# A nanobody against a Moraxellaceae type IV pilin

The starting design was a 118-residue nanobody (VHH) set against a loop and neighbouring strands of a type IV pilin protein from Moraxellaceae. Every structure and binding outcome here was computed, and none was measured.

Target sequence: MIVVAILGVLAAIAYPSYQRYVIKTKRADMMVEMQQISSKIEANKTTYRRYDRIPLNTIFTNTVSGTGTTFPNSGTPIYNITITPSSGTTLGGEQWTLTAKPIVGGKMASDGDLTLNHRGVKCRTTITPCTGNNWN

Starting nanobody: QVQLQESGGGLVQAGGSLRLSCAASGTDSPVKNWGWYRQAPGKERELVAGITGSGELNYADSVKSRFTISRDNAKNTVYLQMNSLKPEDTAVYYCAADLESDTFVSYWGQGTQVTVSS

Computed backbone of the complex, before any changes:
């Protein structure tokens, strides 16, 4: 009986830590994708010569709908990604902001939004104050 | 234009039950993802229960096994069955939705008060 009680206590401690680790890992995956999109914007600036000529479908990995897409690009989506400003099917200008918003009711719904702007400034809405490179 | 209307809130004794409903109107698009959120005085809004278009269910730890989310796609409606209510469950409950046509825009209801007396 003592061994069963000890295992129960250990599991009760370990399970919440595992859940927090899973959420943190999914947030980090989104952060990596946001940085990759930023790199694609700069690479495509070289090809298109103007930010407002860069097609959104060249900077997003998944299928573009309106001004954004979903992440991950396979399996169940957990984030909506948008970029502002936009103009039709292109980026709208040099001073852009990517936003990753958790889907309504999803696994990440209480984790807050992630933003990355053209200056590399990072923000997560649950961290206060949000004054630059502060995703974590 | 798109509107979410909550109903079913009110005052209930601890240990009691309530069933919340939320219906979407003003659109031809089916709702993709539903969520029930709550905000107690002086606290941040938190997810209580979610049901995604893929059928994934997500519950806050504090309500697991006591609350059940369900949906009726024919009526574009979501439900939250709240059992074994505690005074700590007292909050304004909001439904939220995004639509199949555009999941980037989230719609929110005006909220319904749930008060659990001891």
């Amino acid at each position: 009986m003592i061994v069963v009680a000890i295992l129960g206590v250990l599991a009760a401690i370990a399970y919440p830590s595992y859940q927090r680790y899973v959420i943190k890992t999914k947030r980090a995956d989104m952060m990596v994708e946001m940085q990759q999109i930023s790199s694609k914007i700069e690479a495509n600036k070289t090809t298109y010569r103007r930010y407002d000529r860069i097609p959104l479908n060249t900077i997003f990995t998944n299928t573009v709908s309106g001004t954004g897409t979903t992440f991950p690009n396979s399996g169940t989506p957990i984030y909506n990604i948008t970029i502002t400003p936009s103009s039709g099917t292109t980026l709208g200008g040099e001073q852009w902001t990517l936003t990753a918003k958790p889907i309504v009711g999803g696994k990440m719904a209480s984790d807050g939004d992630l933003t990355l702007n053209h200056r590399g400034v990072k923000c997560r809405t649950t961290i206060t104050p949000c004054t630059g490179n502060n995703w974590n | 234009q798109v509107q979410l209307q909550e109903s079913g809130g009110g005052l209930v004794q601890a240990g009691g039950s309530l069933r919340l409903s939320c219906a979407a109107s003003g659109t031809d698009s089916p709702v993709k993802n539903w969520g029930w959120y709550r905000q107690a005085p002086g606290k941040e809004r938190e997810l209580v229960a979610g049901i995604t278009g893929s059928g994934e269910l997500n519950y806050a730890d504090s309500v697991k096994s006591r609350f059940t989310i369900s949906r009726d796609n024919a009526k574009n409606t979501v439900y939250l069955q709240m059992n074994s209510l505690k005074p700590e469950d007292t909050a304004v409950y909001y439904c939220a939705a995004d639509l199949e046509s555009d999941t980037f825009v989230s719609y929110w209801g005006q909220g319904t008060q749930v008060t659990v007396s001891s």

Numbering runs sequentially along each chain and follows no antibody scheme. The binder's N33 (CDR1) and D98 (CDR3) lay against the target loop at V104. Its Y37 (framework) and N58 (CDR2) hydrogen-bonded to the backbone of target G105, and its E56 formed a salt bridge with target K107. Framework L47 touched target G105 and A109 and made a backbone hydrogen bond to S110. In CDR3, T103 and F104 met the strand carrying target N80.

Each variant was made from the current lead, the best design so far, and compared with it. All swaps are in the binder.

## 1. F104→M

Binder F104 rested on target S65, G68, T69, N80 and T82. Predicted binding was essentially unchanged, and the starting design remained the current lead. Methionine kept all of these contacts but S65, suggesting that a long, flexible nonpolar chain can cover much the same surface as the ring.

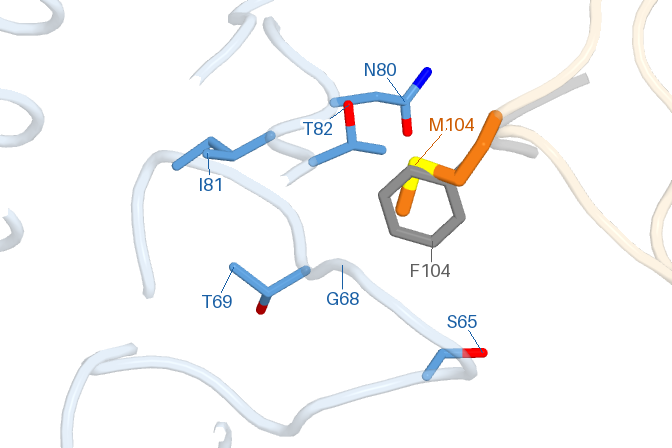
F104→M near target G68, T69, N80 and T82, with the old side chain gray, the new one orange and target residues blue. Each close-up shows one of several predicted models, with close polar atoms joined by dashes; only those that persist from model to model count as bonds in the text.

## 2. S106→D

In CDR3, S106 only grazed target K101 and V104. The swap made little difference to predicted binding and was not kept. Aspartate leaned on target V104 without forming a salt bridge to K101, while binder T103 lost a hydrogen bond to target N80.

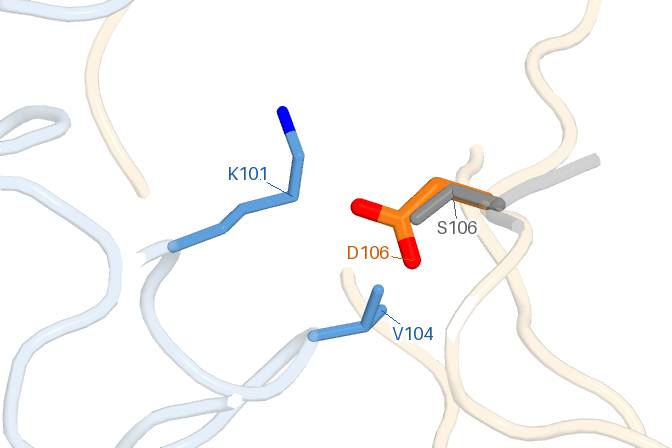
S106→D beside target K101 and V104.

## 3. D98→E + S106→A

Binder D98 lay against target V104, and binder S106 brushed target K101 and V104. Predicted binding grew stronger, making this variant the current lead. E98 hydrogen-bonded to target N80 and the V104 backbone and pressed against I103 and V104, whereas A106 hardly met the target. Glutamate's extra methylene plausibly brought those partners within reach, though the swaps were not tested separately.

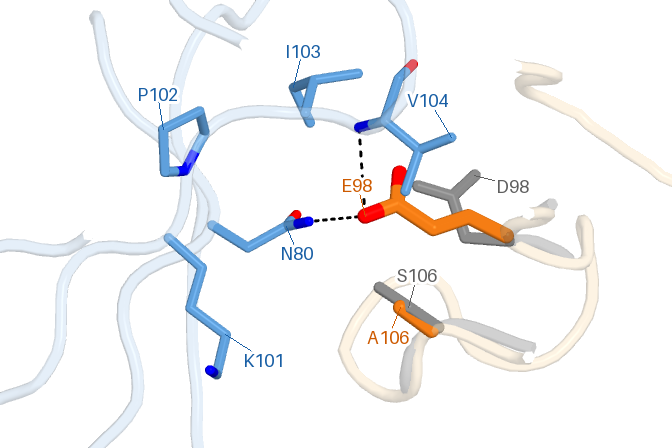
D98→E + S106→A with target N80, K101, I103 and V104.

## 4. A97→D

A97, in CDR3, had only slight contact with target V104. Predicted binding was far weaker, with no reliable placement on the target, and the swap was dropped. A larger, charged group may fit poorly here, either near the valine or within the nanobody itself.

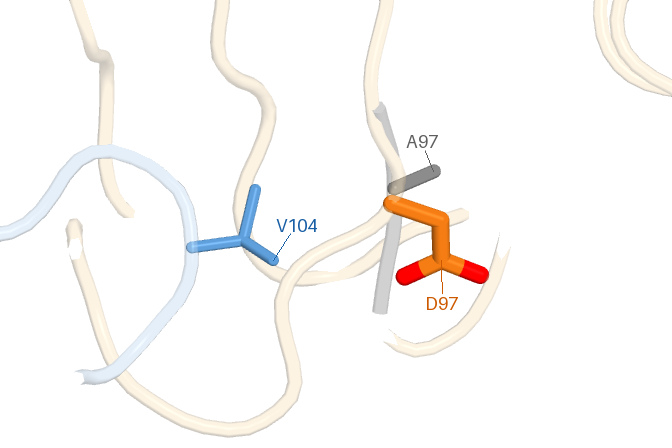
A97→D laid onto the earlier design's pose, near target V104.

## 5. N58→W + A96→V

Binder N58 bonded to the target's G105 backbone and touched K107, while A96 in CDR3 sat against target V104. The pair gave much weaker predicted binding and was discarded. The model found no convincing pose. Both swaps added bulk beside the target loop, so crowding by either could have been responsible.

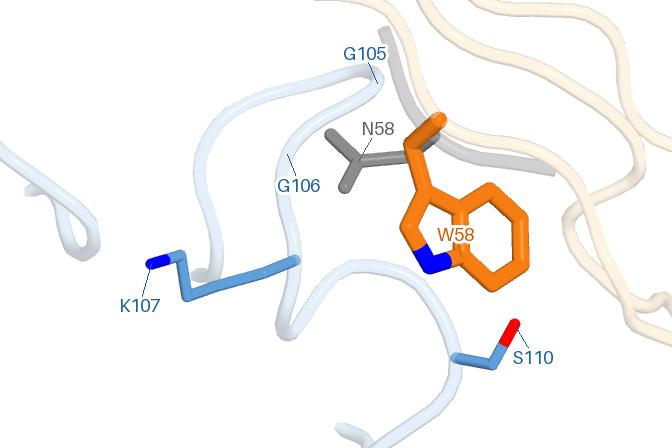
N58→W laid onto the earlier design's pose, near target G105, G106 and K107.

## 6. L57→I

L57, in CDR2, made no consistent contact with the target. Predicted binding stayed about level, and leucine was retained. Isoleucine made no lasting contact either, as expected for a conservative swap off the binding surface.

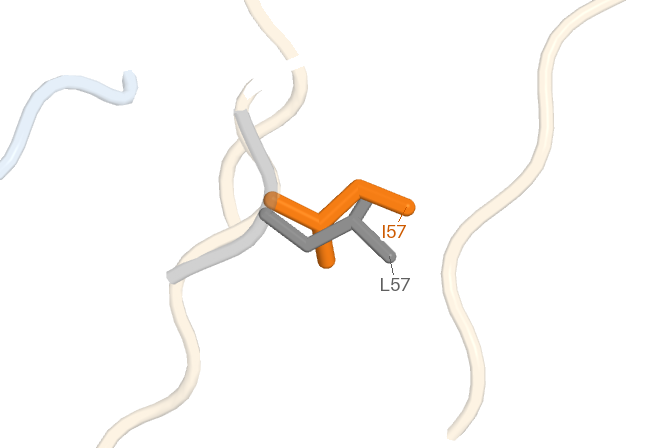
L57→I, with no target residue close enough to be drawn.

## 7. E98→M

Binder E98 hydrogen-bonded to target N80 and the V104 backbone and lay along I103 and V104. With methionine, predicted binding became far weaker, so glutamate stayed. The complex could not be modelled with confidence. Methionine has similar length but no carboxylate, which suggests that reach alone was insufficient.

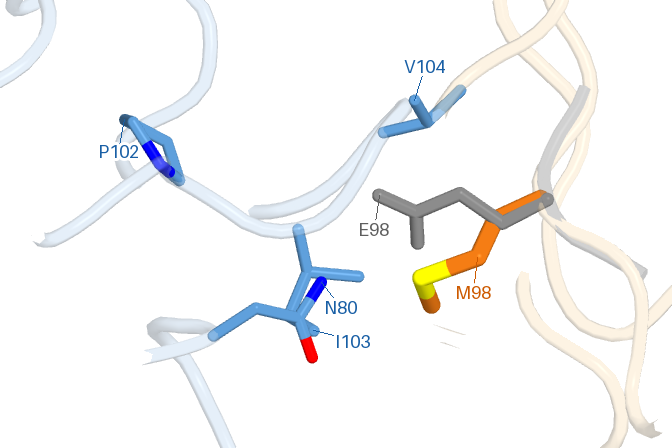
E98→M laid onto the earlier design's pose, near target N80, I103 and V104.

## 8. N33→I

Binder N33 sat against target I103 and V104. Much weaker predicted binding ruled this swap out, and no dependable pose emerged. Despite the nonpolar neighbours, a branched hydrophobic side chain apparently did not suit the position, though the contacts do not show why.

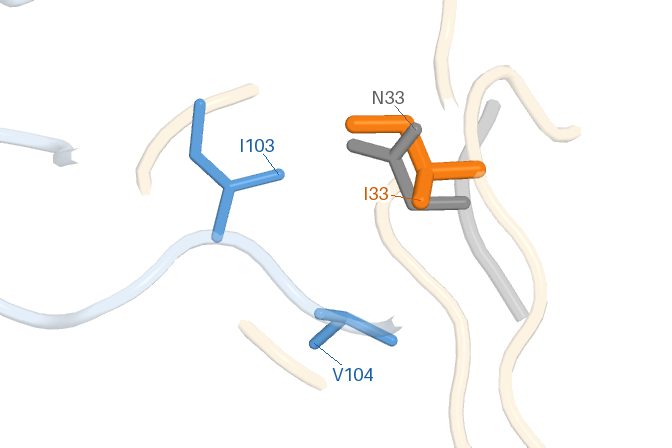
N33→I beside target I103 and V104.

## 9. T103→I

Binder T103 hydrogen-bonded to target N80 through both its backbone and its side chain. This variant had stronger predicted binding and became the current lead. Isoleucine preserved the backbone bond and nestled against target N80. It keeps threonine's branched shape, and its larger nonpolar surface probably outweighed the lost hydroxyl.

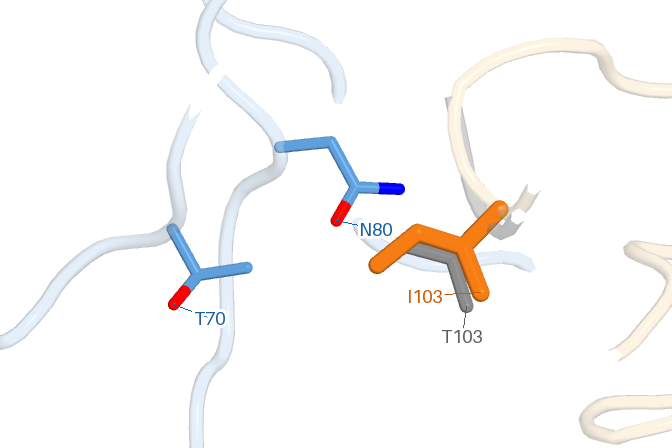
T103→I with target T70 and N80.

## 10. E98→N

Binder E98 linked target N80 to the loop at I103 and V104. Predicted binding was weaker with asparagine, which was not adopted. N98 still touched target V104 and bonded to its backbone, but lost N80 and I103. Elsewhere, binder N58 gained contact with target K107, and binder K64 lost a hydrogen bond to target Y15. The shorter, neutral amide seemed unable to span strand and loop.

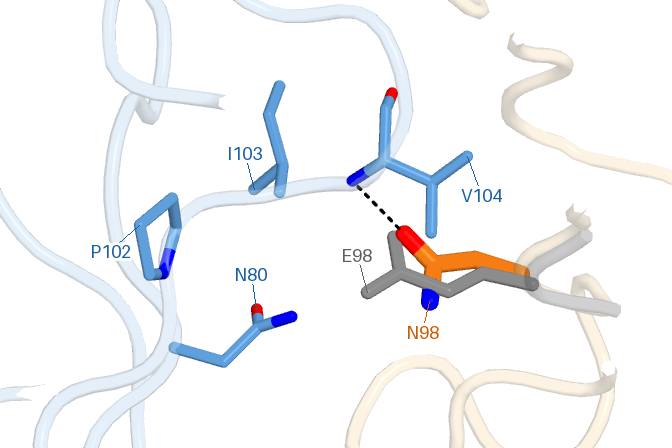
E98→N with target N80, I103 and V104.

## 11. N33→Y + W34→L

In CDR1, N33 touched target V104, and W34 skimmed target V104 and G105. Together the swaps made predicted binding far weaker, and neither was kept. Y33 reached target I103 as well as V104, L34 remained marginal, and binder N58 gained a bond to the target's G106 backbone. However, binder E98 lost target I103, and binder K64 lost its bond to target Y15. Tyrosine may have crowded E98, or removing tryptophan may have unsettled the fold.

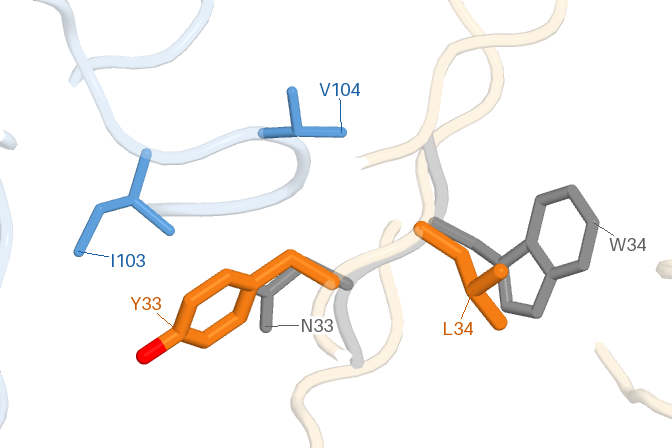
N33→Y + W34→L beside target I103 and V104.

## 12. G50→R + N58→L

In CDR2, G50 lay just within reach of target G105, whose backbone was hydrogen-bonded by binder N58. The variant was rejected for much weaker predicted binding, and its position on the target was uncertain. Arginine may have lacked room, and leucine cannot make asparagine's side-chain bond, but their effects could not be separated.

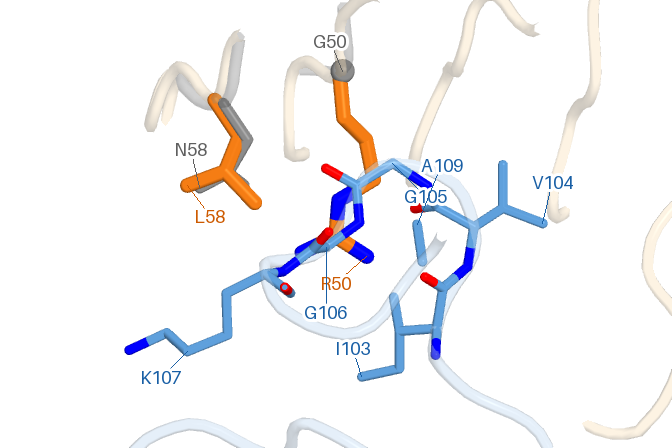
G50→R + N58→L laid onto the earlier design's pose, near target V104, G105, G106 and K107.

## 13. T52→I

T52, in CDR2, made glancing contact with target V104, G105 and G106. Stronger predicted binding made this variant the current lead. I52 settled against target I103 and G105, and the binder's own I103 gained contact with target V64. The larger nonpolar side chain likely filled space along the loop that threonine had left open.

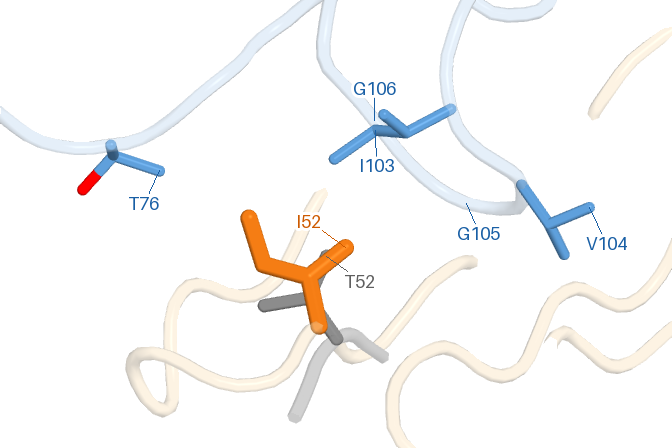
T52→I with target I103, V104, G105 and G106.

## 14. N58→L + F104→L

Binder N58 held the target's G105 backbone and touched K107, while binder F104 covered target V64, G68, T69, N80 and T82. Predicted binding turned out far weaker, and the current lead stood. L58 touched target G106 and K107 without the hydrogen bond, and L104 met only target S65, G68 and N80. Binder I52 gained target G106, but binder L47 lost its bond to target S110 and binder I103 lost target V64. Both parts of the interface appeared to loosen, so neither swap can be singled out.

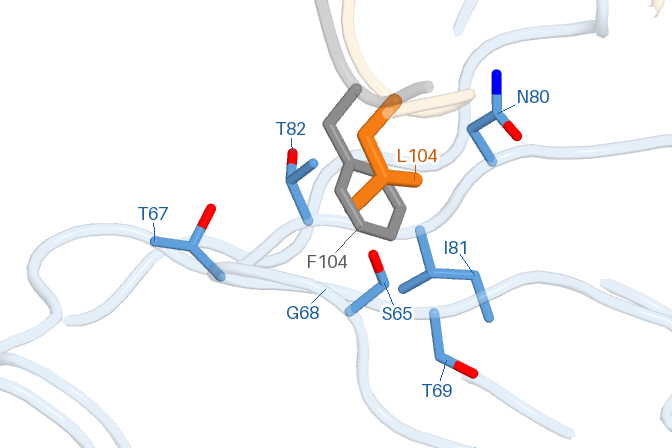
F104→L with target S65, G68, T69, N80 and T82.

## 15. I103→M + F104→L

Binder I103 touched target V64 and N80 and made a backbone bond to N80, with binder F104 spread over the adjacent patch. The result was weaker predicted binding, and both swaps were set aside. M103 kept only the backbone bond, and L104 held target G68, N80 and T82 but lost V64 and T69. Reduced packing at either position could explain this.

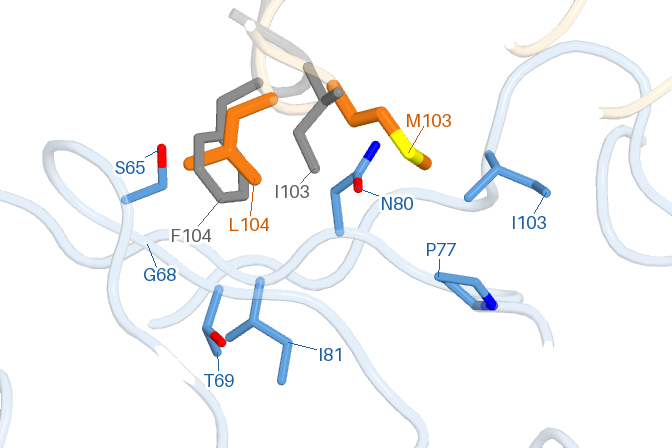
I103→M + F104→L with target G68, T69 and N80.

## 16. F104→T

The ring of binder F104 stretched from target V64 and G68 across T69, N80 and T82. Threonine made predicted binding weaker and was not carried forward. It reached only target G68, and binder I103 lost target V64. The side chain was probably too small to cover the patch.

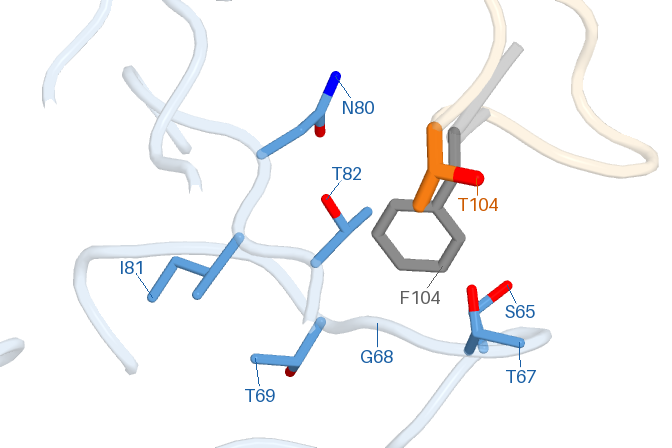
F104→T with target G68, T69, N80 and T82.

## 17. I51→V + F104→W

I51, in CDR2, scarcely met target G105, while binder F104 lay over target V64, G68, T69, N80 and T82. Predicted binding came out weaker, leaving the current lead in place. V51 remained peripheral. W104 kept most of the patch and added contact and a hydrogen bond to the backbone of target S65, but both it and binder I103 lost target V64. The larger ring may have shifted CDR3, although an effect of V51 cannot be excluded.

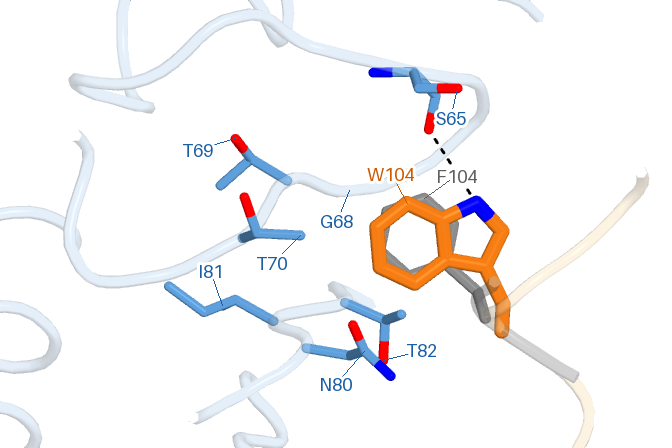
I51→V + F104→W, showing W104 with target S65, G68, T69, N80 and T82.

## The final design

The best design was variant 13, carrying T52→I + D98→E + T103→I + S106→A. Its predicted binding was far stronger than the starting design's, and its interface was modelled with confidence.

Final nanobody: QVQLQESGGGLVQAGGSLRLSCAASGTDSPVKNWGWYRQAPGKERELVAGIIGSGELNYADSVKSRFTISRDNAKNTVYLQMNSLKPEDTAVYYCAAELESDIFVAYWGQGTQVTVSS

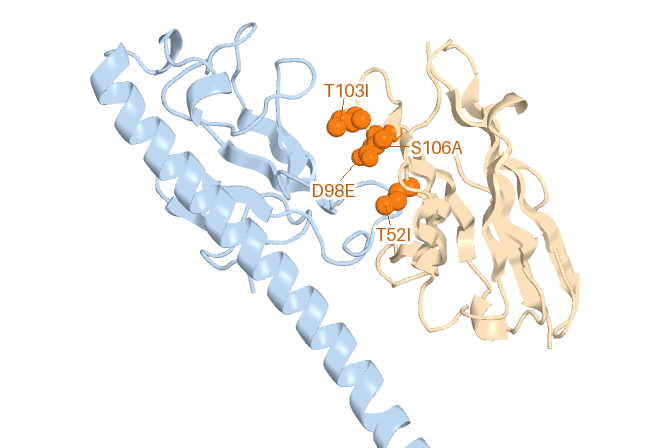
The whole final complex, with the target pale blue, the binder pale orange and side chains that differ from the start as orange spheres.

## What this target wants from a binder

The predictions favor a binder that holds both the target's I103–S110 loop and the strand surface around N80. Glutamate at binder position 98 joins the two, apparently needing both its length and its carboxylate. Along the loop, binder Y37, L47 and N58 supply hydrogen bonds, although none was tested alone, and isoleucine at 52 adds nonpolar packing. On the strand side, the models favor isoleucine at binder 103 and a broad nonpolar side chain at 104, where phenylalanine was retained and methionine did about as well in the starting design.

The predictions argue against methionine or asparagine at binder 98, isoleucine at 33, aspartate at 97 and threonine at 104. Added bulk at binder 33, 50, 58 or 96 and leucine or tryptophan at 104 also look risky, but that evidence comes from paired swaps.